Substitutions in an antibody against a bacterial iron-sulfur subunit

The target was the iron-sulfur subunit of a bacterial ubiquinol-cytochrome c reductase.

Target sequence: MHSVTFLQDQQVYIVRLPEGFYAVSAVCTHLGCITQWKPDADMIACPCHGSKFHPDGTKIEGPAPRPLPHFAISLTADGELLVDKLQIIKASQVLKA

Starting antibody Fv, numbered sequentially along each chain: VH: EVQLLESGGGLVQPGGSLRLSCAASGFTLNYYYMSWVRQAPGKGLEWVSAITPDGDDTYYADSVKGRFTISRDNSKNTLYLQMNSLRAEDTAVYYCAKESRKNPYWGQGTLVTVSS VL: DIQMTQSPSSLSASVGDRVTITCRASQSVGDDLNWYQQKPGKAPKLLIYAAKNLQSGVPSRFSGSGSGTDFTLTISSLQPEDFATYYCQQIYDIKSLTFGQGTKVEIK

Predicted structure:
Amino acid sequence: MHSVTFLQDQQVYIVRLPEGFYAVSAVCTHLGCITQWKPDADMIACPCHGSKFHPDGTKIEGPAPRPLPHFAISLTADGELLVDKLQIIKASQVLKA
Amino acid sequence: EVQLLESGGGLVQPGGSLRLSCAASGFTLNYYYMSWVRQAPGKGLEWVSAITPDGDDTYYADSVKGRFTISRDNSKNTLYLQMNSLRAEDTAVYYCAKESRKNPYWGQGTLVTVSS
Amino acid sequence: DIQMTQSPSSLSASVGDRVTITCRASQSVGDDLNWYQQKPGKAPKLLIYAAKNLQSGVPSRFSGSGSGTDFTLTISSLQPEDFATYYCQQIYDIKSLTFGQGTKVEIK
């Protein structure tokens, strides 16, 4: 029901839903290792100490003390997605599209 | 409405210390990357320091590393800059800034003068 | 740190002139480039975000272009209120949000 795209340069996952988009940090909240999208398991996995997260950033297991944060996401006038890593938003917020 | 109000500027001798405060209203500080930016009289903008929304990571320009400390108190919705070992070249208006790719916001600034 | 170099440092122009200001980054910043306008005694005002996007409330005579290392701010027809100093800022490297040295636009 969702698709996940990793923006490697920004270290952010874009999660596409039927109703829109949200952006999730790829940086593990434990010690800052870069996580990996595991499509077969439908999870985000940290290779360093075994933290695992749902695509919405909520923790499944492991030593990470917090969920992965969501970043502000908007559309430009040209219809391009704009991710703002300088602003964290509530995980319930979805850019409708 | 968003407001950032800097305070704590003033005249101080070289080697002295000052603590700047930036009180935020109209938004919750803990969602934003926050920074201090300074401008010496007649000069350009110089980024000084930044802090992550949770306060876990801090960053400094080379010109202030080891002398300045950025911090935040999210319960008071306030950003701080502790400035130690002040030098004449630190004389500037200091701006508090809410960083954002699309909607940055700047306070009015507070003047710090470092002079004998 | 990523150094941002603006050109020119200052210029003189008349009302109605087309003004072009450039900003060069020492390494690629993608489109993480802002343009600010600053008038004396005031905090900077954002004009352009993400290299080319006009901020709400900014007149359409302002435009931004470029990506990577080379960026341009253009004022198509300079107005009296546009005499100010302009700064670029990269926000690609969030550990050091560096500014260009500024370009002062003065009345001829």

All structures here were predicted, and every outcome was computed from them rather than measured.

The first candidate had asparagine in place of VH Glu99, in CDR-H3, and leucine in place of VL Ile94, in CDR-L3. The modelled interaction stayed about the same, so the starting design remained the current lead. Both new side chains rested against the target's Leu86, as the old ones had, and the leucine also reached target Lys85. Neither that extra contact nor the lost negative charge made a net difference.

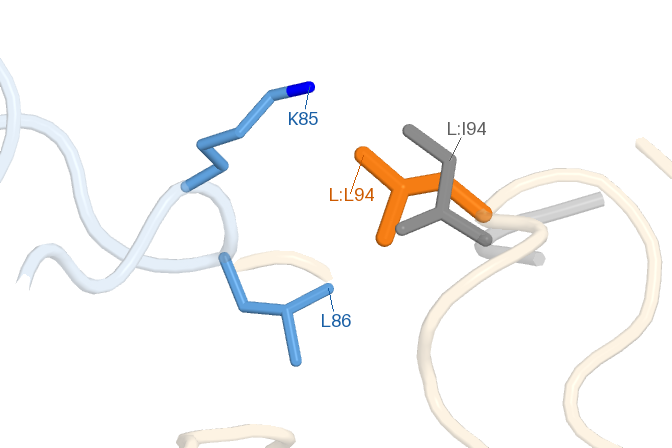
Leucine in place of VL Ile94 near target Lys85 and Leu86, with the old side chain gray, the new one orange and target residues blue. In every panel, a dashed line is a polar contact in that particular model; the text goes by what most predictions agree on, which may be fewer bonds.

Arginine in place of VH Pro53, in CDR-H2, came with leucine in place of VH Ser100, in CDR-H3. The calculation strongly disfavored the pair. Proline had lain against target Ile88 and serine had hydrogen-bonded to target Asp84, but this candidate could not be placed reliably on the target. A long, charged side chain beside isoleucine and a hydrocarbon beside aspartate were both plausible causes.

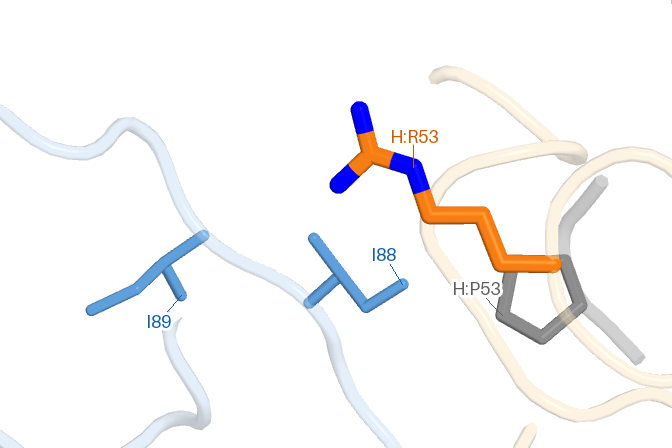
Arginine in place of VH Pro53, overlaid on the earlier design's pose near target Ile88 and Ile89.

With threonine in place of VL Ile94, the modelled interaction was essentially unchanged, and the current lead stood. The smaller, more polar residue still touched target Leu86. Since leucine had also been tolerated here, the position seemed undemanding about exact shape.

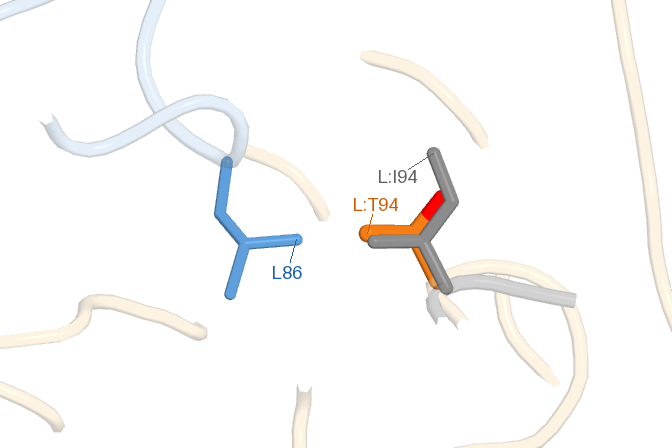
Threonine in place of VL Ile94, beside target Leu86.

Phenylalanine in place of VH Tyr31, in CDR-H1, made little difference to the calculation and was not adopted. The side chain no longer leaned on target Ile88, but the hydrogen bond between their backbones survived. That bond needs no tyrosine hydroxyl, which may explain the tolerance.

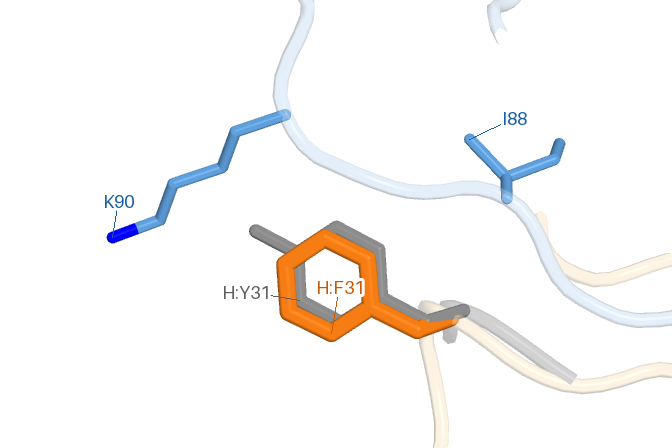
Phenylalanine in place of VH Tyr31, with target Ile88 and Lys90.

Next came asparagine in place of VH Tyr32, in CDR-H1, and phenylalanine in place of VL Gly30, in CDR-L1. The modelled interaction got stronger, and this candidate became the current lead. Tyrosine had pressed against target Gln87 and hydrogen-bonded to it, whereas asparagine only grazed Leu86 and Gln87. Phenylalanine, however, lay against target Asp9, giving contact surface where glycine had offered nothing steady. Elsewhere, VH Lys102 gained a hydrogen bond to the backbone of target Leu75, and VH Glu99 eased away from Leu86. The gain could not be assigned to either substitution alone.

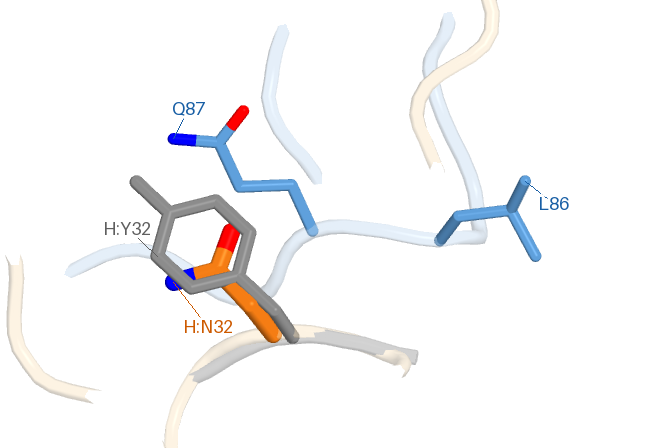
Asparagine in place of VH Tyr32, near target Leu86 and Gln87.

Tyrosine in place of VL Asn53, in CDR-L2, was paired with arginine in place of VL Tyr92, in CDR-L3. This candidate was favored by the calculation and took over as the current lead. The new tyrosine kept asparagine's contact with target Thr76 and extended to Asp78, packing against it and forming a hydrogen bond. Arginine hydrogen-bonded to the backbone of target Asp9, which the old tyrosine had merely brushed. Long side chains that donate hydrogen bonds plausibly suited these acidic spots, although VL Lys52 lost its salt bridge to target Glu80.

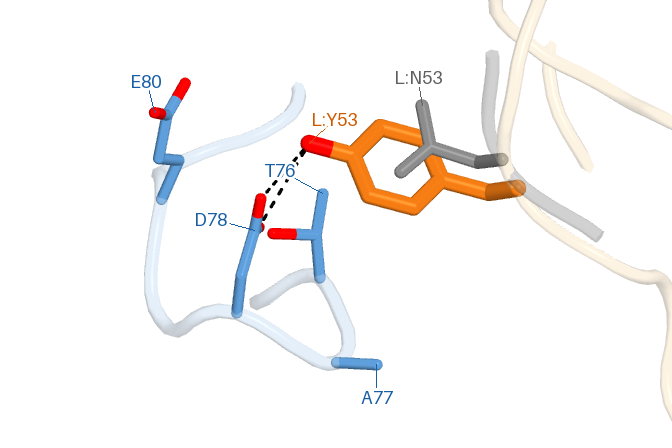
Tyrosine in place of VL Asn53, alongside target Thr76, Asp78 and Glu80.

Glutamine in place of VH Pro53, together with asparagine back in place of VL Tyr53, weakened the modelled interaction and was set aside. Glutamine kept the contact with target Ile88, touched Leu86 and hydrogen-bonded to the backbone of Lys85. Asparagine held only target Thr76, giving up Asp78, while VL Lys52 regained salt bridges to Asp78 and Glu80. The added contacts apparently did not make up for losing the proline, the tyrosine or both.

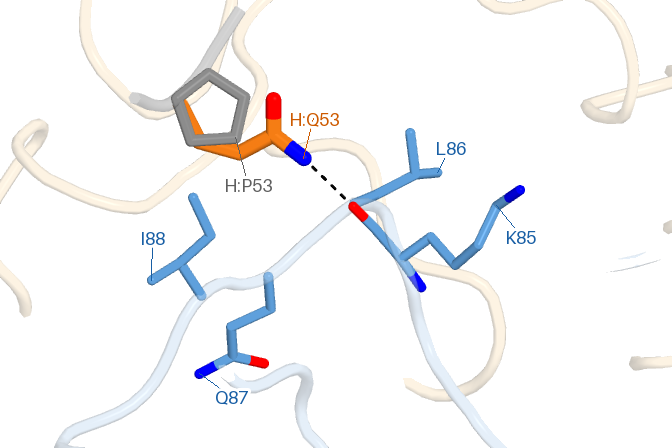
Glutamine in place of VH Pro53, among target Lys85, Leu86, Gln87 and Ile88.

Asparagine in place of VH Gly55, in CDR-H2, strengthened the modelled interaction and was carried into the current lead. Old and new residues alike only skimmed target Arg66, so the contacts did not explain the gain. Asparagine can adopt turn shapes otherwise typical of glycine, and it may have steadied the loop.

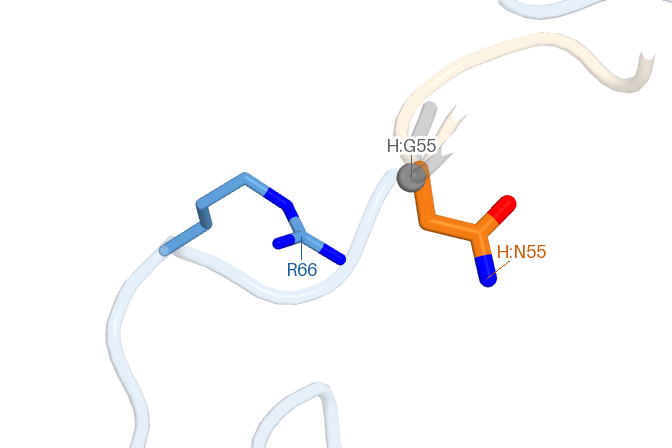
Asparagine in place of VH Gly55, near target Arg66.

The calculation disfavored leucine in place of VH Pro53, and the proline stayed. Leucine touched target Leu86 as well as the original partner, Ile88, so lost contact was not the explanation. Arginine, glutamine and now leucine had all appeared in poorer candidates, suggesting that proline's compact ring or its restraint on the backbone mattered more than reach.

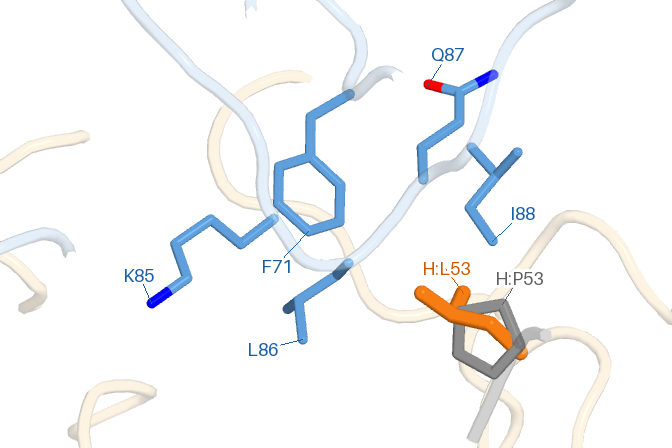
Leucine in place of VH Pro53, with target Phe71, Leu86 and Ile88 among the surrounding residues.

With serine in place of VH Tyr31 and phenylalanine in place of VH Arg101, in CDR-H3, the modelled interaction became much weaker. Arginine had lain along target Leu82 and Asp84, hydrogen-bonding to the backbone of Val83 and, through its own backbone, to Asp84. Now the antibody shifted, and phenylalanine met target Cys33, Cys48 and His49 instead. Serine made no lasting contact where tyrosine had held target Ile88, and VL Ile91 left Leu86. Either substitution could have unseated the antibody, and neither was kept.

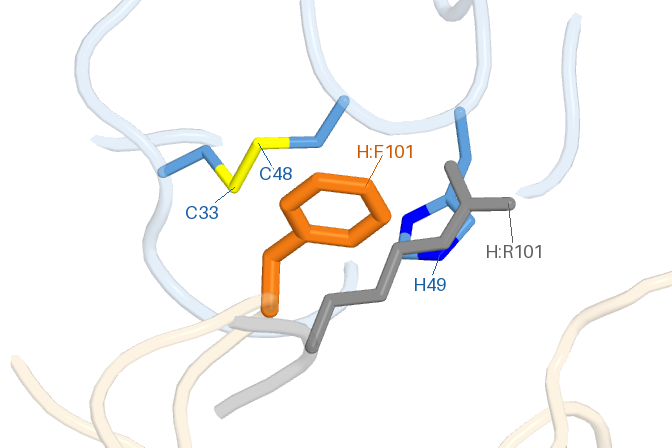
Phenylalanine in place of VH Arg101 near target Cys33, Cys48 and His49, with the old binder overlaid on the new pose.

Another candidate carried arginine in place of VL Lys52, in CDR-L2, and glutamate in place of VL Arg92. The calculation rated it about level with the current lead, which was retained. Arginine formed salt bridges with target Asp78 and Glu80, where lysine had by then only grazed Asp78. Glutamate lost the hydrogen bond to the backbone of target Asp9 and hardly touched that residue. A gain at one acidic spot may have offset a loss at the other.

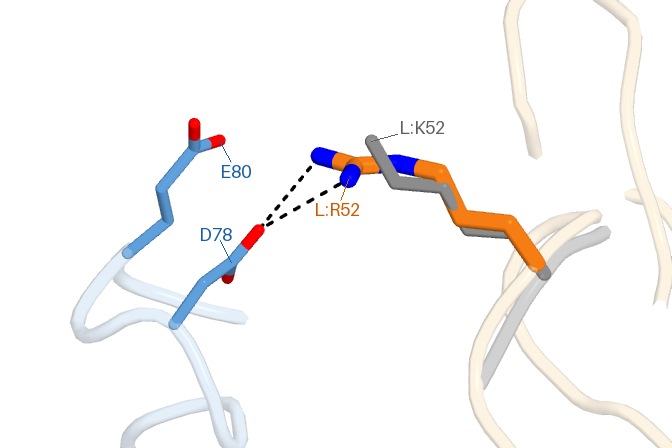
Arginine in place of VL Lys52, beside target Asp78 and Glu80.

Glutamine in place of VH Arg101 was heavily disfavored by the calculation. No dependable pose emerged, so this substitution alone was enough to unsettle the model. Glutamine can donate hydrogen bonds but is shorter and uncharged. The site at target Leu82, Val83 and Asp84 therefore seemed to need arginine's length, its charged tip or both.

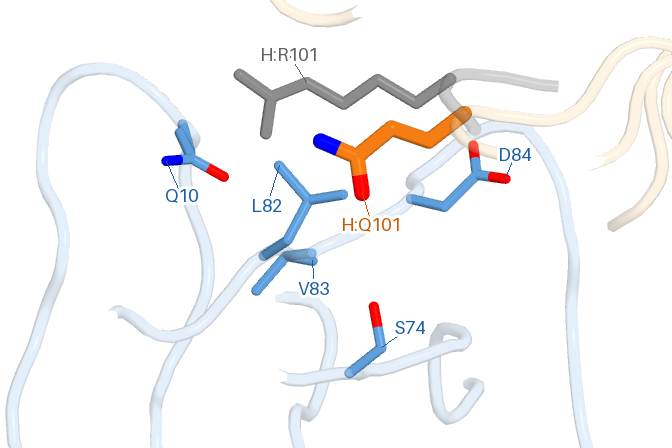
Glutamine in place of VH Arg101, overlaid on the earlier design's pose near target Leu82, Val83 and Asp84.

Tryptophan in place of both VH Glu99 and VH Ser100 sharply weakened the modelled interaction. Glutamate had been only lightly touching target Leu86, while serine supplied its hydrogen bond to Asp84. The prediction found no convincing placement for this candidate, perhaps because adjacent bulky rings overcrowded CDR-H3.

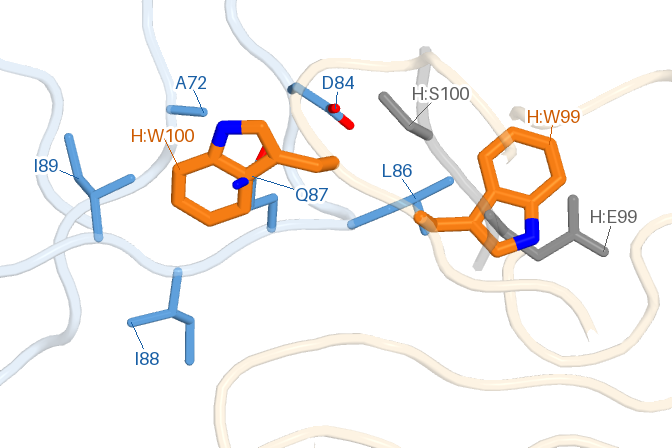
Tryptophan in place of VH Glu99 and VH Ser100, overlaid on the earlier design's pose near target Asp84, Leu86 and Gln87.

Methionine in place of VH Asp54, in CDR-H2, accompanied tyrosine in place of VH Arg101. The calculation disfavored this candidate by a wide margin and left its position on the target uncertain. Aspartate had nestled against target Arg66, Pro69 and Ile88, forming a salt bridge to Arg66 that neutral methionine could not make. Losing VH Arg101 might have been sufficient, though, so the methionine's share was unknown.

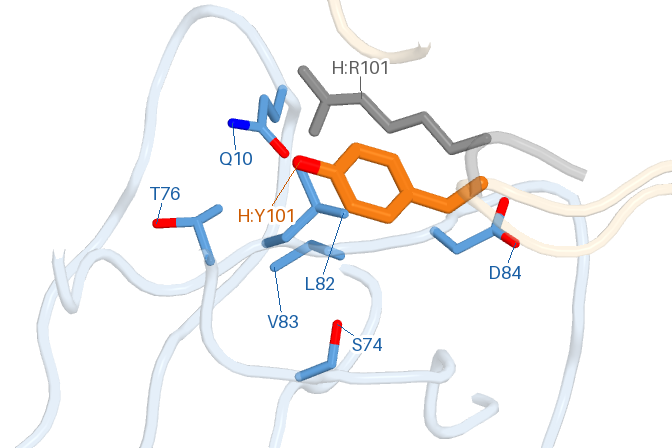
Tyrosine in place of VH Arg101, overlaid on the earlier design's pose near target Leu82, Val83 and Asp84.

When leucine in place of VH Asp54 was combined with aspartate in place of VH Ser100, the modelled interaction got far weaker. Leucine kept only target Ile88, losing Pro69 and the salt bridge to Arg66. The new aspartate hydrogen-bonded to target Gln87 but put a negative charge close to Asp84, serine's former partner. VL Ile91 also lost hold of target Leu86. Removing an attraction while adding a repulsion probably accounted for the drop.

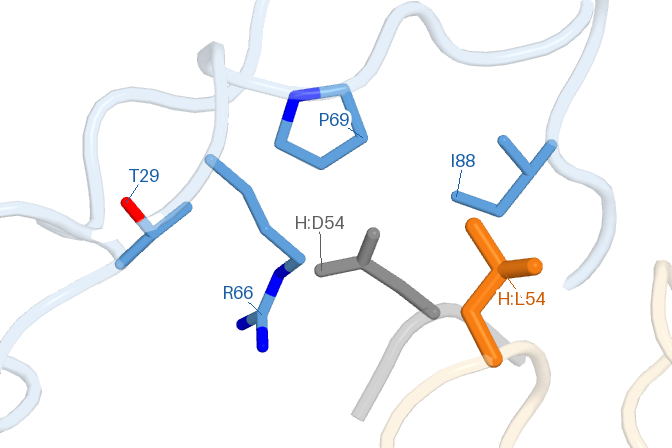
Leucine in place of VH Asp54, with target Thr29, Arg66, Pro69 and Ile88.

Tyrosine in place of VL Phe30 left the modelled interaction much as it was, and the current lead kept its phenylalanine. Either ring rested on target Asp9, and the added hydroxyl brought no evident benefit.

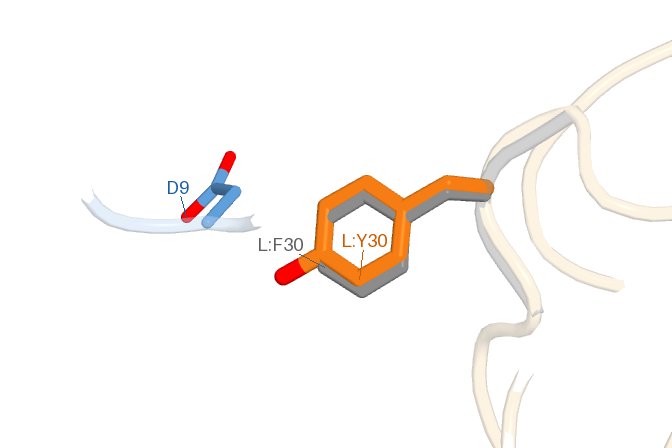
Tyrosine in place of VL Phe30, beside target Asp9.

A candidate with alanine in place of VH Ser100 and tyrosine in place of VH Arg101 was strongly disfavored by the calculation. It had no trustworthy pose. Alanine lacked the hydroxyl that could bond to target Asp84, and a rigid ring was probably a poor stand-in for arginine along Leu82 and Val83. Alanine's own cost could not be separated out.

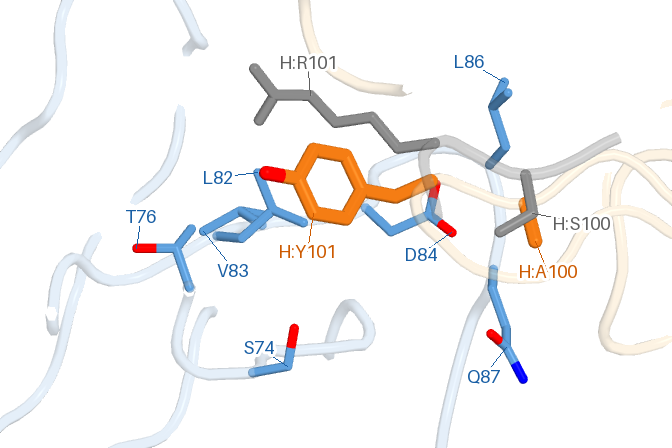
Alanine in place of VH Ser100 and tyrosine in place of VH Arg101, overlaid on the earlier design's pose near target Leu82, Val83 and Asp84.

Tryptophan in place of VH Tyr33, in CDR-H1, made the modelled interaction much weaker and was dropped. Like tyrosine, it lay against target Leu86 and kept the hydrogen bond between their backbones. The contacts thus left the loss unexplained, though the larger ring may have fitted poorly.

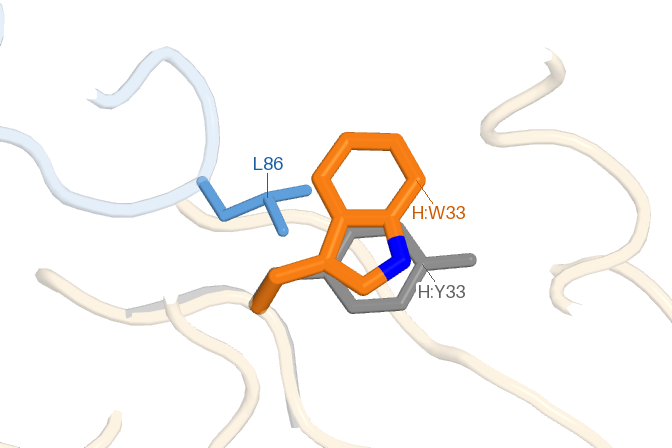
Tryptophan in place of VH Tyr33, against target Leu86.

The best design overall was the current lead established by asparagine in place of VH Gly55. It also carried VH Asn32 and VL Phe30, Tyr53 and Arg92. The calculation favored it far above the starting design, and its interface was predicted with confidence.

Final sequence: VH: EVQLLESGGGLVQPGGSLRLSCAASGFTLNYNYMSWVRQAPGKGLEWVSAITPDNDDTYYADSVKGRFTISRDNSKNTLYLQMNSLRAEDTAVYYCAKESRKNPYWGQGTLVTVSS VL: DIQMTQSPSSLSASVGDRVTITCRASQSVFDDLNWYQQKPGKAPKLLIYAAKYLQSGVPSRFSGSGSGTDFTLTISSLQPEDFATYYCQQIRDIKSLTFGQGTKVEIK

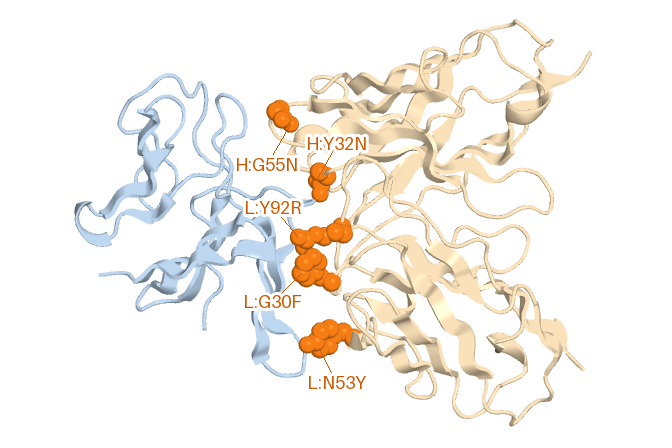
The whole final complex, with the target pale blue, the antibody pale orange and side chains that differ from the start shown as orange spheres.

The predictions favored a binder that gripped the target from Leu82 to Ile88. VH Arg101 lay along Leu82 to Asp84, next to the small hydroxyl side chain of VH Ser100, while VH Lys102 and the framework residue VL Tyr49 also covered Leu82. VH Tyr33 and VL Ile91 met target Leu86, and compact VH Pro53 met Ile88. VH position 31 bonded to the Ile88 backbone with either tyrosine or phenylalanine.

Around that core, the favored design had an acidic side chain at VH position 54 facing target Arg66, and asparagine at VH position 55. It offered an aromatic ring at VL position 30 and arginine at VL position 92 to target Asp9, and tyrosine at VL position 53 to Thr76 and Asp78. Those light-chain substitutions arrived in pairs, so their individual worth remained uncertain.

The calculations argued most directly against replacing VH Arg101, enlarging VH Tyr33 to tryptophan or trading VH Pro53 for a longer side chain. Bulk or negative charge at VH position 100 and loss of the VH Asp54 salt bridge also looked best avoided, though these were seen only alongside other substitutions.